Student: A strand tyrosine sits amid this site on a Bacteroidota acyltransferase, and the binder is a nanobody, numbered sequentially along its chain.

Target: MFVTRLKQIYCKLELLFLTYKISKIAILKGANIVFSRSTSILLKNGAQKENLVIEDNCKIHGRIILSNEGKIFFGKYTHIGPSTIIGALNRIYIGEYTTIAPNVRIMDNNNHPVNPVDRYKMSLSPHNAPYRQWYYSESASIYIGKNVWIGEYARICKGVTIGDNSIVAANSIVTRNVPSGCIVAGNPAKVVKEHIENIPQRIE

Starting nanobody: EVQLVESGGGLVQAGGSLRLFCAASGFTIRNDVMAWLRQAPGKRREWVALIWDGGRAFYADSVKDRFTISRDNAKNTVSLQMNSLKPEDTAIYFCARKDAAEYDLWGQGTQVTVSS

A model of the two together, with the target as the first chain:
């Protein structure tokens, strides 16, 4: 009983210290923001803490990477599952009440350039050359609406907008915009159900 | 047959206001992300604002709090209210449909000129 309570106190202090450390590399707006040992935040290539904004009641258990001028916004009550990677070179906006399952990939860039000449230059360059950085790849901002559900192992490609209340089914590859109130599935993802607000409620 | 047509451009003094309209024909904008872009003389075309199918809007930093994008799905139109105009807002303004990273439909543009 006494040993169990000391362990609980130690665990709470460890989590408070983790939150303090994260507050030095992100803007935490509000209360009840939860991190865990599965949380990883990396600011690289000049990215600033002001570029990462997390609102109240978020639960962030995934990996967050900002590069250069990349910006990420997490609206209130968002949940990011473990092993999910969210990487911004441009901007990724995630609306309030959105749930992102584990092992999702949300990348607003191509990692490497599409043009074949650029890829030759990248490969022929010295190891310390910067050409493998995201900066030299195509990018376009991602906008995810409010109350969206992104299933496990989905990938959201650069430039995509996902409308409010929509669902991305597990294992889907989203290369086109998703309208509000839809379920999309597949690779490439297609709309498989519309007007999901018309499905009967299950919670009183 | 599928087209976007902009209107409402013109000459305005600095500090003034102007409202642009974009009418879509041959398709309904109801499920589309719509955007405004602009191209100043000698410069590359740049994004100004976008609006989701549900009405949520996002703006470039240079126009935030001065411009407002809106949509009217019943009239099949998108509009851009431009307040507190500056000479650097002088450009041809284009309405476009955005699908992921691509703009797959463009209007012909409307000229906005802001004098000092």
């Amino acid at each position: 009983m006494f040993v169990t309570r000391l362990k609980q106190i130690y665990c709470k202090l460890e989590l408070l210290f983790l939150t303090y450390k994260i507050s030095k590399i992100a803007i935490l707006k509000g209360a009840n923001i939860v991190f865990s040992r599965s949380t990883s935040i990396l600011l690289k290539n000049g990215a600033q803490k002001e570029n990462l904004v997390i609102e109240d009641n978020c639960k962030i258990h995934g990996r967050i990477i900002l590069s250069n001028e990349g910006k990420i916004f997490f609206g209130k009550y968002t949940h990011i599952g473990p092993s999910t990677i969210i990487g911004a070179l441009n901007r990724i906006y995630i609306g309030e009440y959105t749930t992102i399952a584990p092992n999702v990939r949300i990348m607003d860039n191509n990692n490497h350039p599409v043009n074949p000449v650029d890829r030759y230059k990248m490969s022929l360059s010295p190891h310390n050359a910067p050409y493998r950085q995201w900066y030299y790849s195509e990018s376009a901002s991602i906008y995810i609406g409010k109350n969206v559900w992104i299933g496990e192992y989905a990938r959201i490609c650069k430039g995509v907008t996902i409308g409010d209340n929509s669902i991305v089914a597990a294992n889907s590859i989203v290369t086109r915009n998703v309208p509000s109130g839809c379920i999309v599935a597949g690779n490439p993802a297609k709309v498989v159900k519309e007007h999901i607000e018309n499905i009967p409620q299950r919670i009183e | 047959e599928v087209q976007l047509v902009e209107s409402g451009g013109g000459l305005v003094q600095a500090g003034g206001s102007l409202r642009l309209f974009c009418a879509a024909s041959g398709f309904t904008i109801r499920n589309d992300v719509m955007a405004w872009l602009r191209q100043a003389p000698g410069k590359r075309r740049e994004w100004v604002a976008l609006i989701w199918d549900g009405g949520r809007a996002f703006y470039a930093d240079s126009v935030k709090d001065r411009f407002t994008i809106s949509r009217d799905n019943a009239k099949n139109t998108v509009s851009l209210q431009m307040n507190s105009l500056k000479p650097e807002d002088t450009a041809i303004y284009f309405c476009a449909r955005k699908d992921a990273a691509e703009y797959d439909l463009w209007g012909q543009g409307t000229q906005v000129t802001v004098s000092s």

Tutor: That is the target's Tyr143, which the nanobody's Leu50, Trp52 and Phe58 all touch. Every structure and binding effect here is predicted by computation, not measured.

Student: What does R30W/A100K do?

Tutor: It is expected to reduce affinity sharply. The binder's Arg30 in CDR1 only grazes the target, but Ala100 in CDR3 nestles against target Val160 and Arg176. Lysine might crowd and repel that arginine, though no reliable pose emerges to check this.

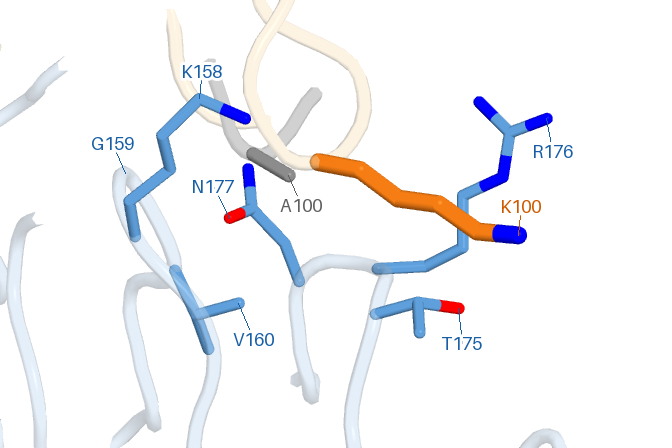
A100K overlaid on the earlier pose near target Val160 and Arg176, with the old side chain gray, the new orange and target residues blue. Dashes in these pictures mark polar contacts in a single prediction; the discussion ignores those that don't recur across predictions.

Student: And L50I/R56T, in CDR2?

Tutor: This pair is expected to enhance affinity and becomes the working design. Ile50 keeps leucine's contact with target Tyr143. Arg56 gives up a hydrogen bond to target Tyr93 and a salt bridge with Asp164, while Thr56 makes no lasting contact. Removing a positive charge beside target Lys146 may compensate, but neither mutation is isolated.

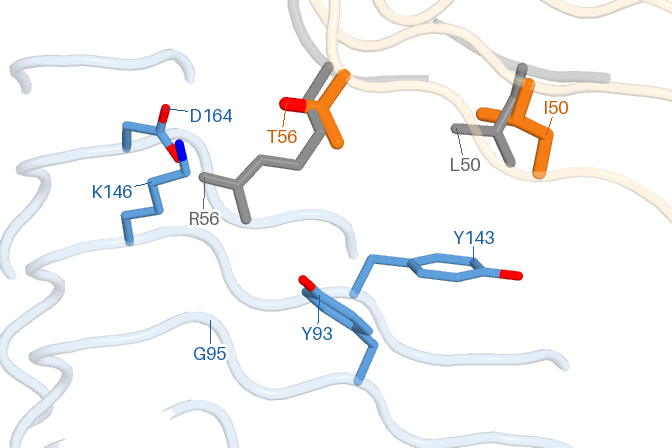
L50I/R56T with target Tyr93, Tyr143, Lys146 and Asp164.

Student: What about W52L?

Tutor: It is expected to enhance affinity greatly and is carried forward. Tryptophan touches target Tyr143, Gly145 and Thr161; leucine keeps only Thr161. The binder's Asp99 loses its salt bridge with target Arg176, but framework Trp47 now meets target Arg91, Tyr93 and Tyr143. The smaller side chain probably lets the nanobody settle differently.

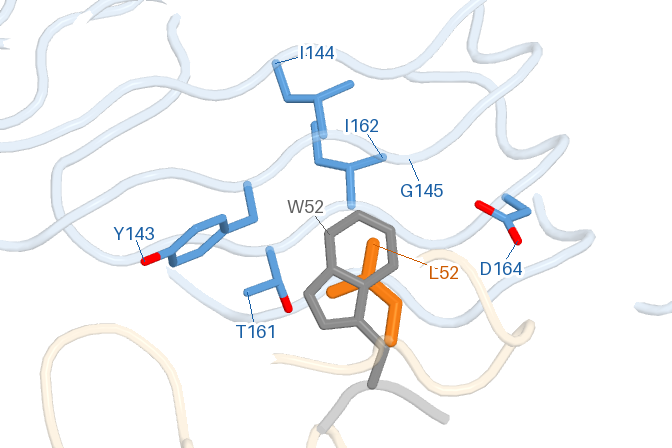
W52L with target Tyr143, Gly145 and Thr161.

Student: How does T56L/F58Y fare?

Tutor: A large reduction in affinity is expected. In the working design, Thr56 now rests on target Gly145 and hydrogen-bonds to Asp164; leucine does neither. Tyr58 keeps only target Tyr93 and Tyr143 from phenylalanine's broader patch, and the binder's Trp47 loses its contacts. Either mutation could be responsible.

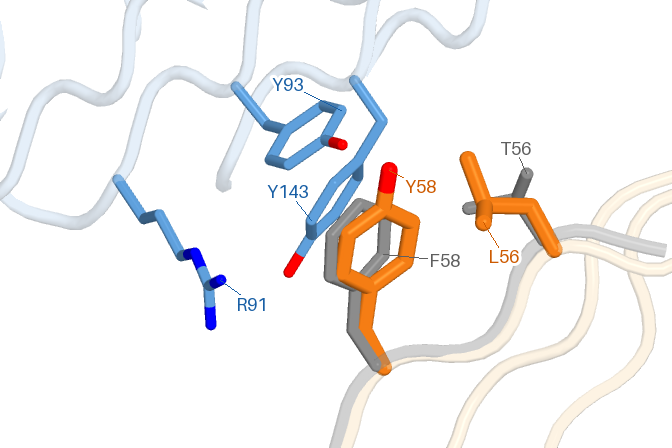
T56L/F58Y near target Arg91, Tyr93 and Tyr143, with the old binder overlaid on the new pose.

Student: And L52N?

Tutor: Affinity is expected to fall steeply. Asparagine trades packing on target Thr161 for a hydrogen bond to Asp164, while the binder's Thr56 loses its backbone bond to that aspartate. This spot seems to prefer a nonpolar group.

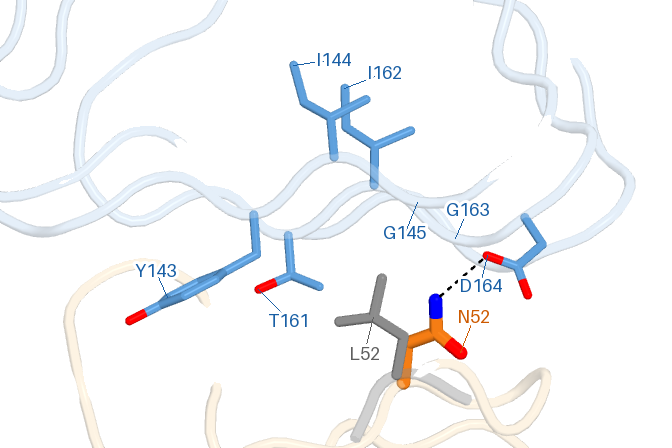
L52N with target Thr161 and Asp164.

Student: What happens with V33K/I50D?

Tutor: The pair is expected to reduce affinity severely. The binder's Val33 and Ile50 cover target Thr161 and Tyr143 respectively. Burying charges there would plausibly be costly, but the variant has no trustworthy pose.

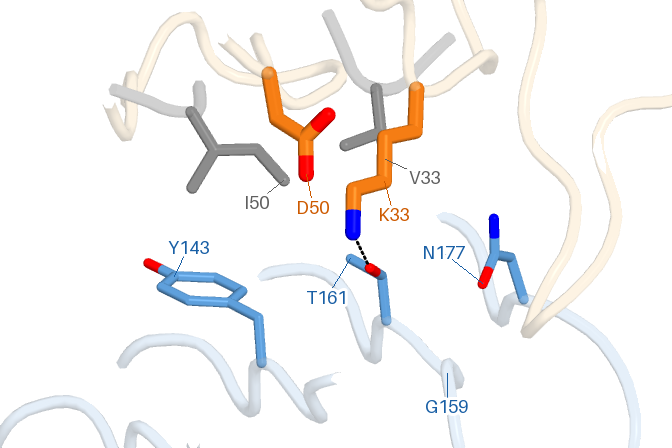
V33K/I50D with target Tyr143 and Thr161.

Student: And N31G/F58Y?

Tutor: This is expected to enhance affinity, and both mutations join the working design. Neither residue at binder position 31 holds a steady contact. Tyr58 keeps its ring against target Phe73, Tyr93 and Tyr143 and adds hydrogen bonds to the backbone of Gly95 and Ile144. The binder's Tyr59 also gains a backbone bond to target Tyr93. The new hydroxyl is a plausible cause, though Gly31 may contribute, and the result casts suspicion on Leu56 in the earlier pairing.

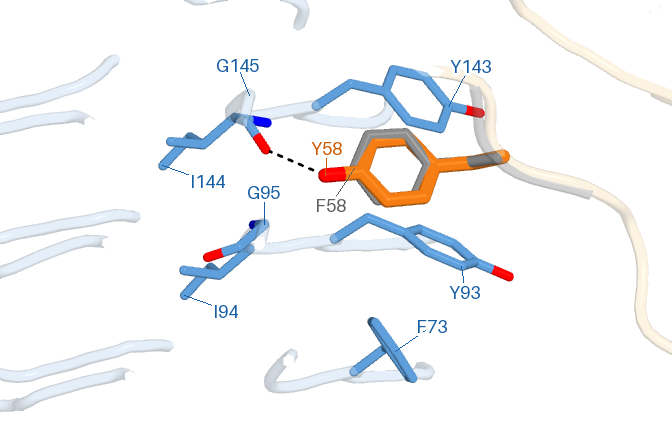
F58Y with target Phe73, Tyr93, Gly95, Tyr143 and Ile144.

Student: What does T56A do?

Tutor: It is expected to reduce affinity considerably. Alanine has no hydroxyl for target Asp164 and loses the contact with Gly145. The binder's Trp47 and Tyr58 also shed contacts, so threonine may steady the surrounding interface.

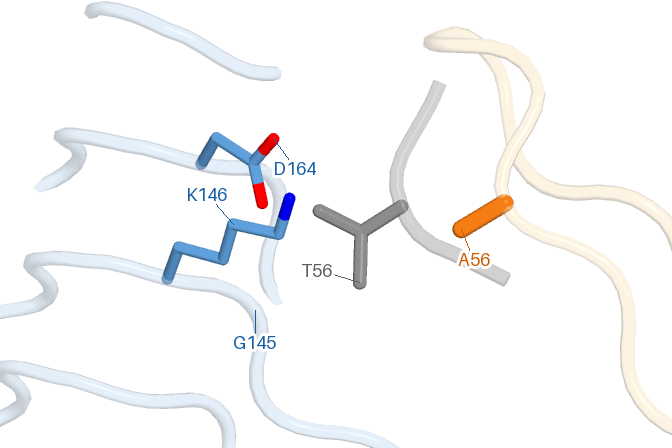
T56A with target Gly145 and Asp164.

Student: And G54T?

Tutor: Expect a large drop in affinity. The binder's Gly54 only brushes target Asp164 and Ser180. Threonine hydrogen-bonds to Asp164, yet binder Asp53 leaves target Pro179, and binder Tyr58 loses Phe73 and its bond to Gly95. Adding a side chain may displace the loop.

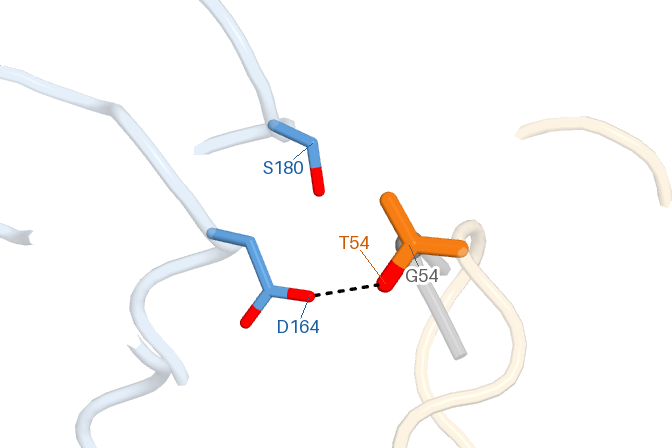
G54T with target Asp164 and Ser180.

Student: How about I29L/I50L?

Tutor: Affinity is expected to stay about the same, so the working design stands. Binder position 29 makes no stable contact either way, and Leu50 meets target Tyr143 as isoleucine does. Either hydrophobic shape appears acceptable.

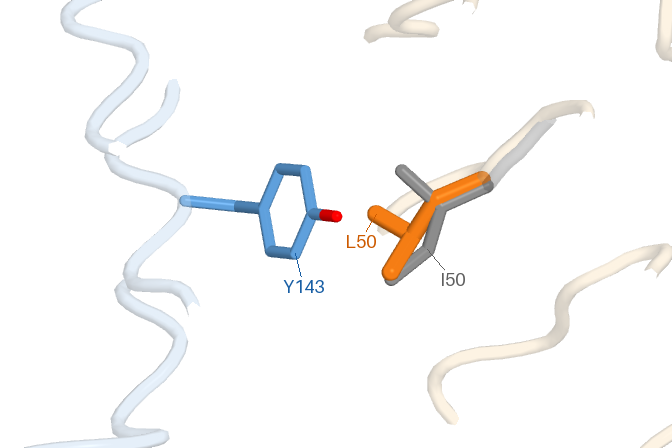
I50L with target Tyr143.

Student: What of T56D/Y58F?

Tutor: Together they are expected to reduce affinity markedly. Asp56 forms a salt bridge with target Lys146 but sits near the like charge of Asp164, threonine's former partner. Phe58 cannot hydrogen-bond to the backbone of target Gly95 and Ile144, and binder Trp47 loses its packing. Both mutations could hurt.

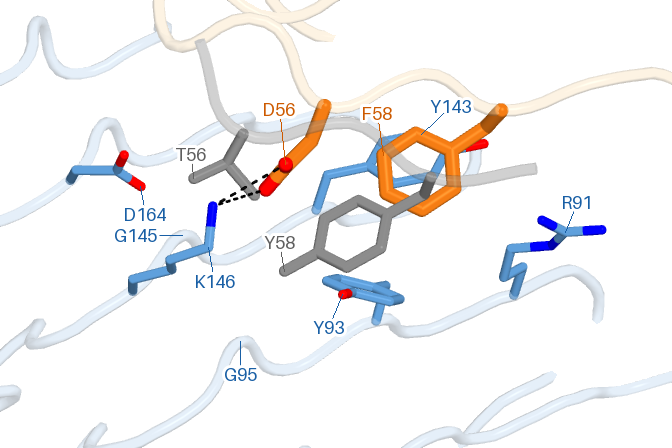
T56D/Y58F with target Tyr93, Gly95, Tyr143, Lys146 and Asp164.

Student: And V33Y/K98I?

Tutor: Much lower affinity is expected. In CDR3, Lys98 lies against target Tyr143 and hydrogen-bonds to the backbone of Ser141 and Gly159, bonds an isoleucine side chain cannot make. Tyr33 may also be too bulky beside target Thr161. With no dependable pose, both explanations are tentative.

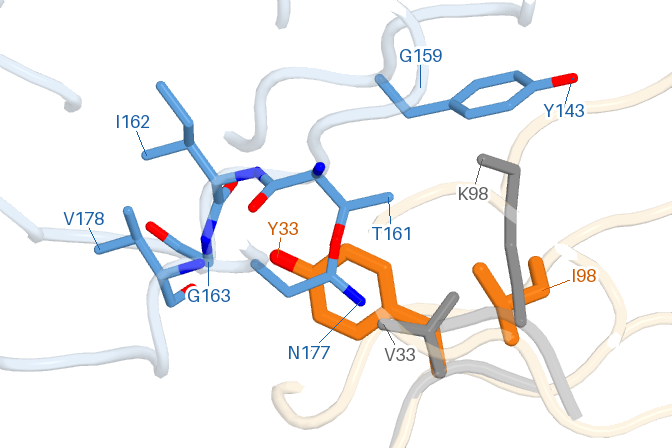
V33Y/K98I overlaid on the earlier pose near target Tyr143, Gly159 and Thr161.

Student: What does T56I do?

Tutor: It is expected to reduce affinity substantially. Isoleucine branches like threonine but lacks a hydroxyl for target Asp164. That suggests shape alone is insufficient, although the pose is too uncertain to read.

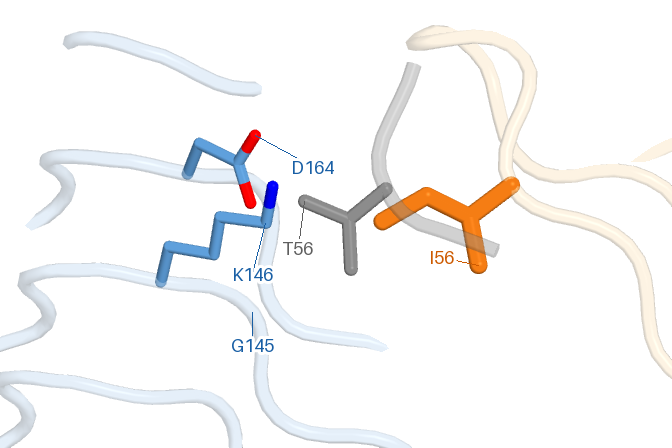
T56I with target Gly145 and Asp164.

Student: And G54K?

Tutor: A steep loss of affinity is expected. Lysine reaches target Ser180, but the binder's Tyr58 loses Phe73 and its bond to Gly95, just as with Thr54. Glycine's small size or backbone freedom probably matters.

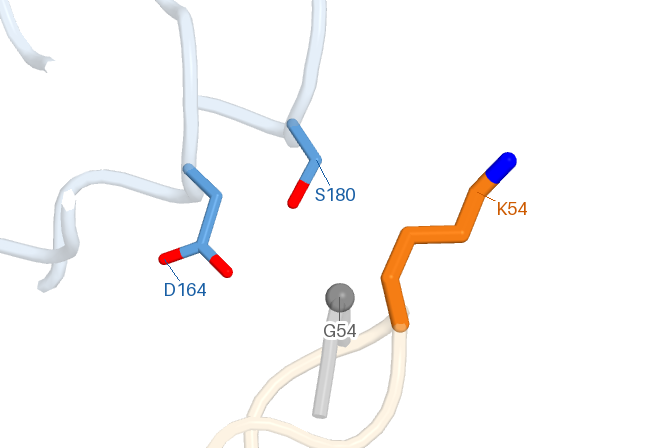
G54K with target Asp164 and Ser180.

Student: How does L52N/A101N turn out?

Tutor: It is expected to reduce affinity heavily. Asn101 touches target Lys158 as alanine does, while Asn52 merely skims Thr161, where leucine packs. Since L52N is harmful alone in an earlier design, it may account for this too.

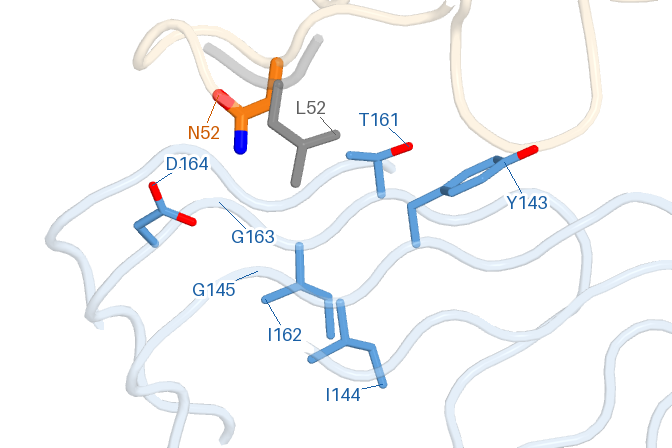
L52N with target Thr161, Gly163 and Asp164.

Student: And L52F?

Tutor: Affinity is expected to decline sharply. Phenylalanine touches more of the target, adding Tyr143, Ile144, Gly145 and Gly163 to Thr161, but neighboring binder Asp53 loses Pro179 and its hydrogen bonds to Ser180. As with tryptophan, an aromatic ring seems too bulky for the best overall fit.

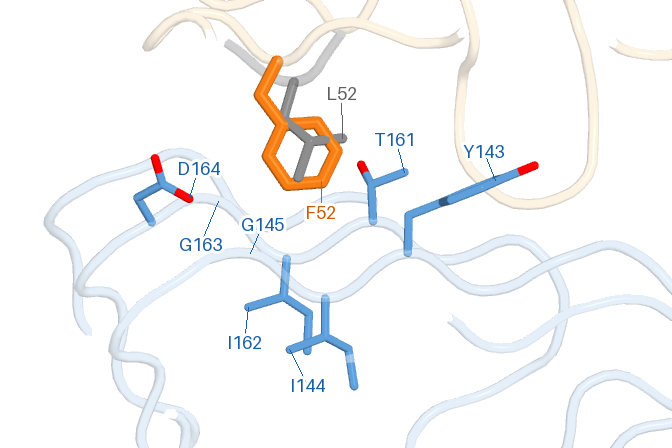
L52F with target Tyr143, Gly145, Thr161 and Gly163.

Student: What about T56N/Y58V?

Tutor: These are expected to reduce affinity greatly. Valine lacks the ring and hydroxyl that binder Tyr58 uses around target Tyr93 and Gly95, and asparagine may not reproduce threonine's bond to Asp164. No credible pose is available to show either effect.

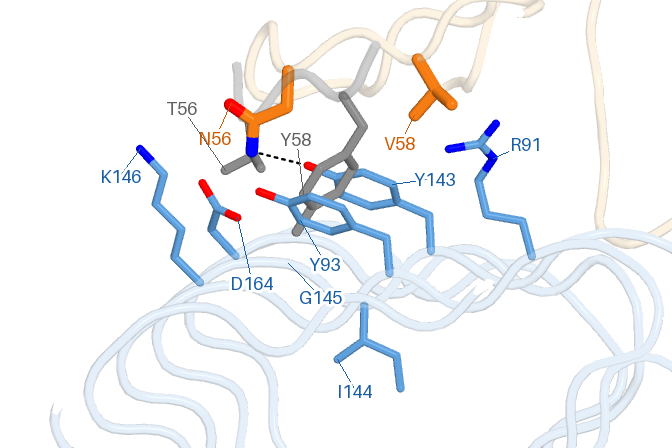
T56N/Y58V with target Tyr93, Tyr143, Gly145 and Asp164.

Student: And A100P/A101Y?

Tutor: Far weaker affinity is expected. Proline packs against target Arg176 and Asn177, but has no backbone NH, and alanine's backbone hydrogen bond to Asn177 disappears. Tyr101 still touches only target Lys158, and binder Lys98 loses its bond to Ser141. CDR3 may be distorted, by either mutation or both.

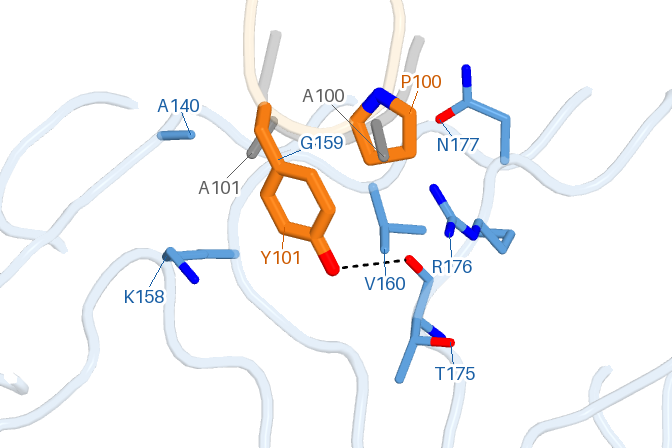
A100P/A101Y with target Lys158, Arg176 and Asn177.

Student: Which design is best overall?

Tutor: The one carrying N31G/L50I/W52L/R56T/F58Y. It has a confidently modelled interface and is expected to enhance affinity greatly over the start.

Final nanobody: EVQLVESGGGLVQAGGSLRLFCAASGFTIRGDVMAWLRQAPGKRREWVAIILDGGTAYYADSVKDRFTISRDNAKNTVSLQMNSLKPEDTAIYFCARKDAAEYDLWGQGTQVTVSS

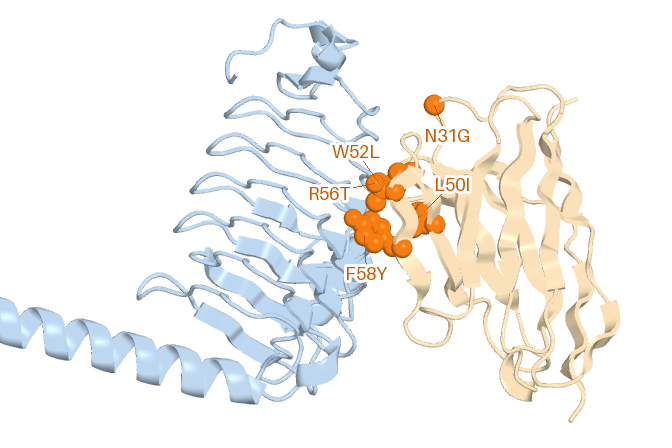
The final complex, with the target pale blue, the binder pale orange and side chains that differ from the start as orange spheres.

Student: So what does this target want from a binder?

Tutor: The predictions favor covering the target's Tyr93 and Tyr143 with binder Trp47 and Tyr58, whose hydroxyl can reach the target backbone, and placing isoleucine or leucine at 50. Against target Thr161, they favor modest hydrophobic side chains, Val33 and Leu52. Polar anchors complete the interface: binder Thr56 to target Asp164, Asp53 to Ser180, Lys98 to the backbone of Ser141 and Gly159, and the Ala100 backbone to Asn177.

They disfavor aromatics or asparagine at binder position 52, and replacing Gly54 or Thr56. Charges at 33 and 50, and lysine or proline at 100, also look risky, though the evidence comes only from paired mutations. A new contact is often a poor trade when it unsettles the neighboring ones.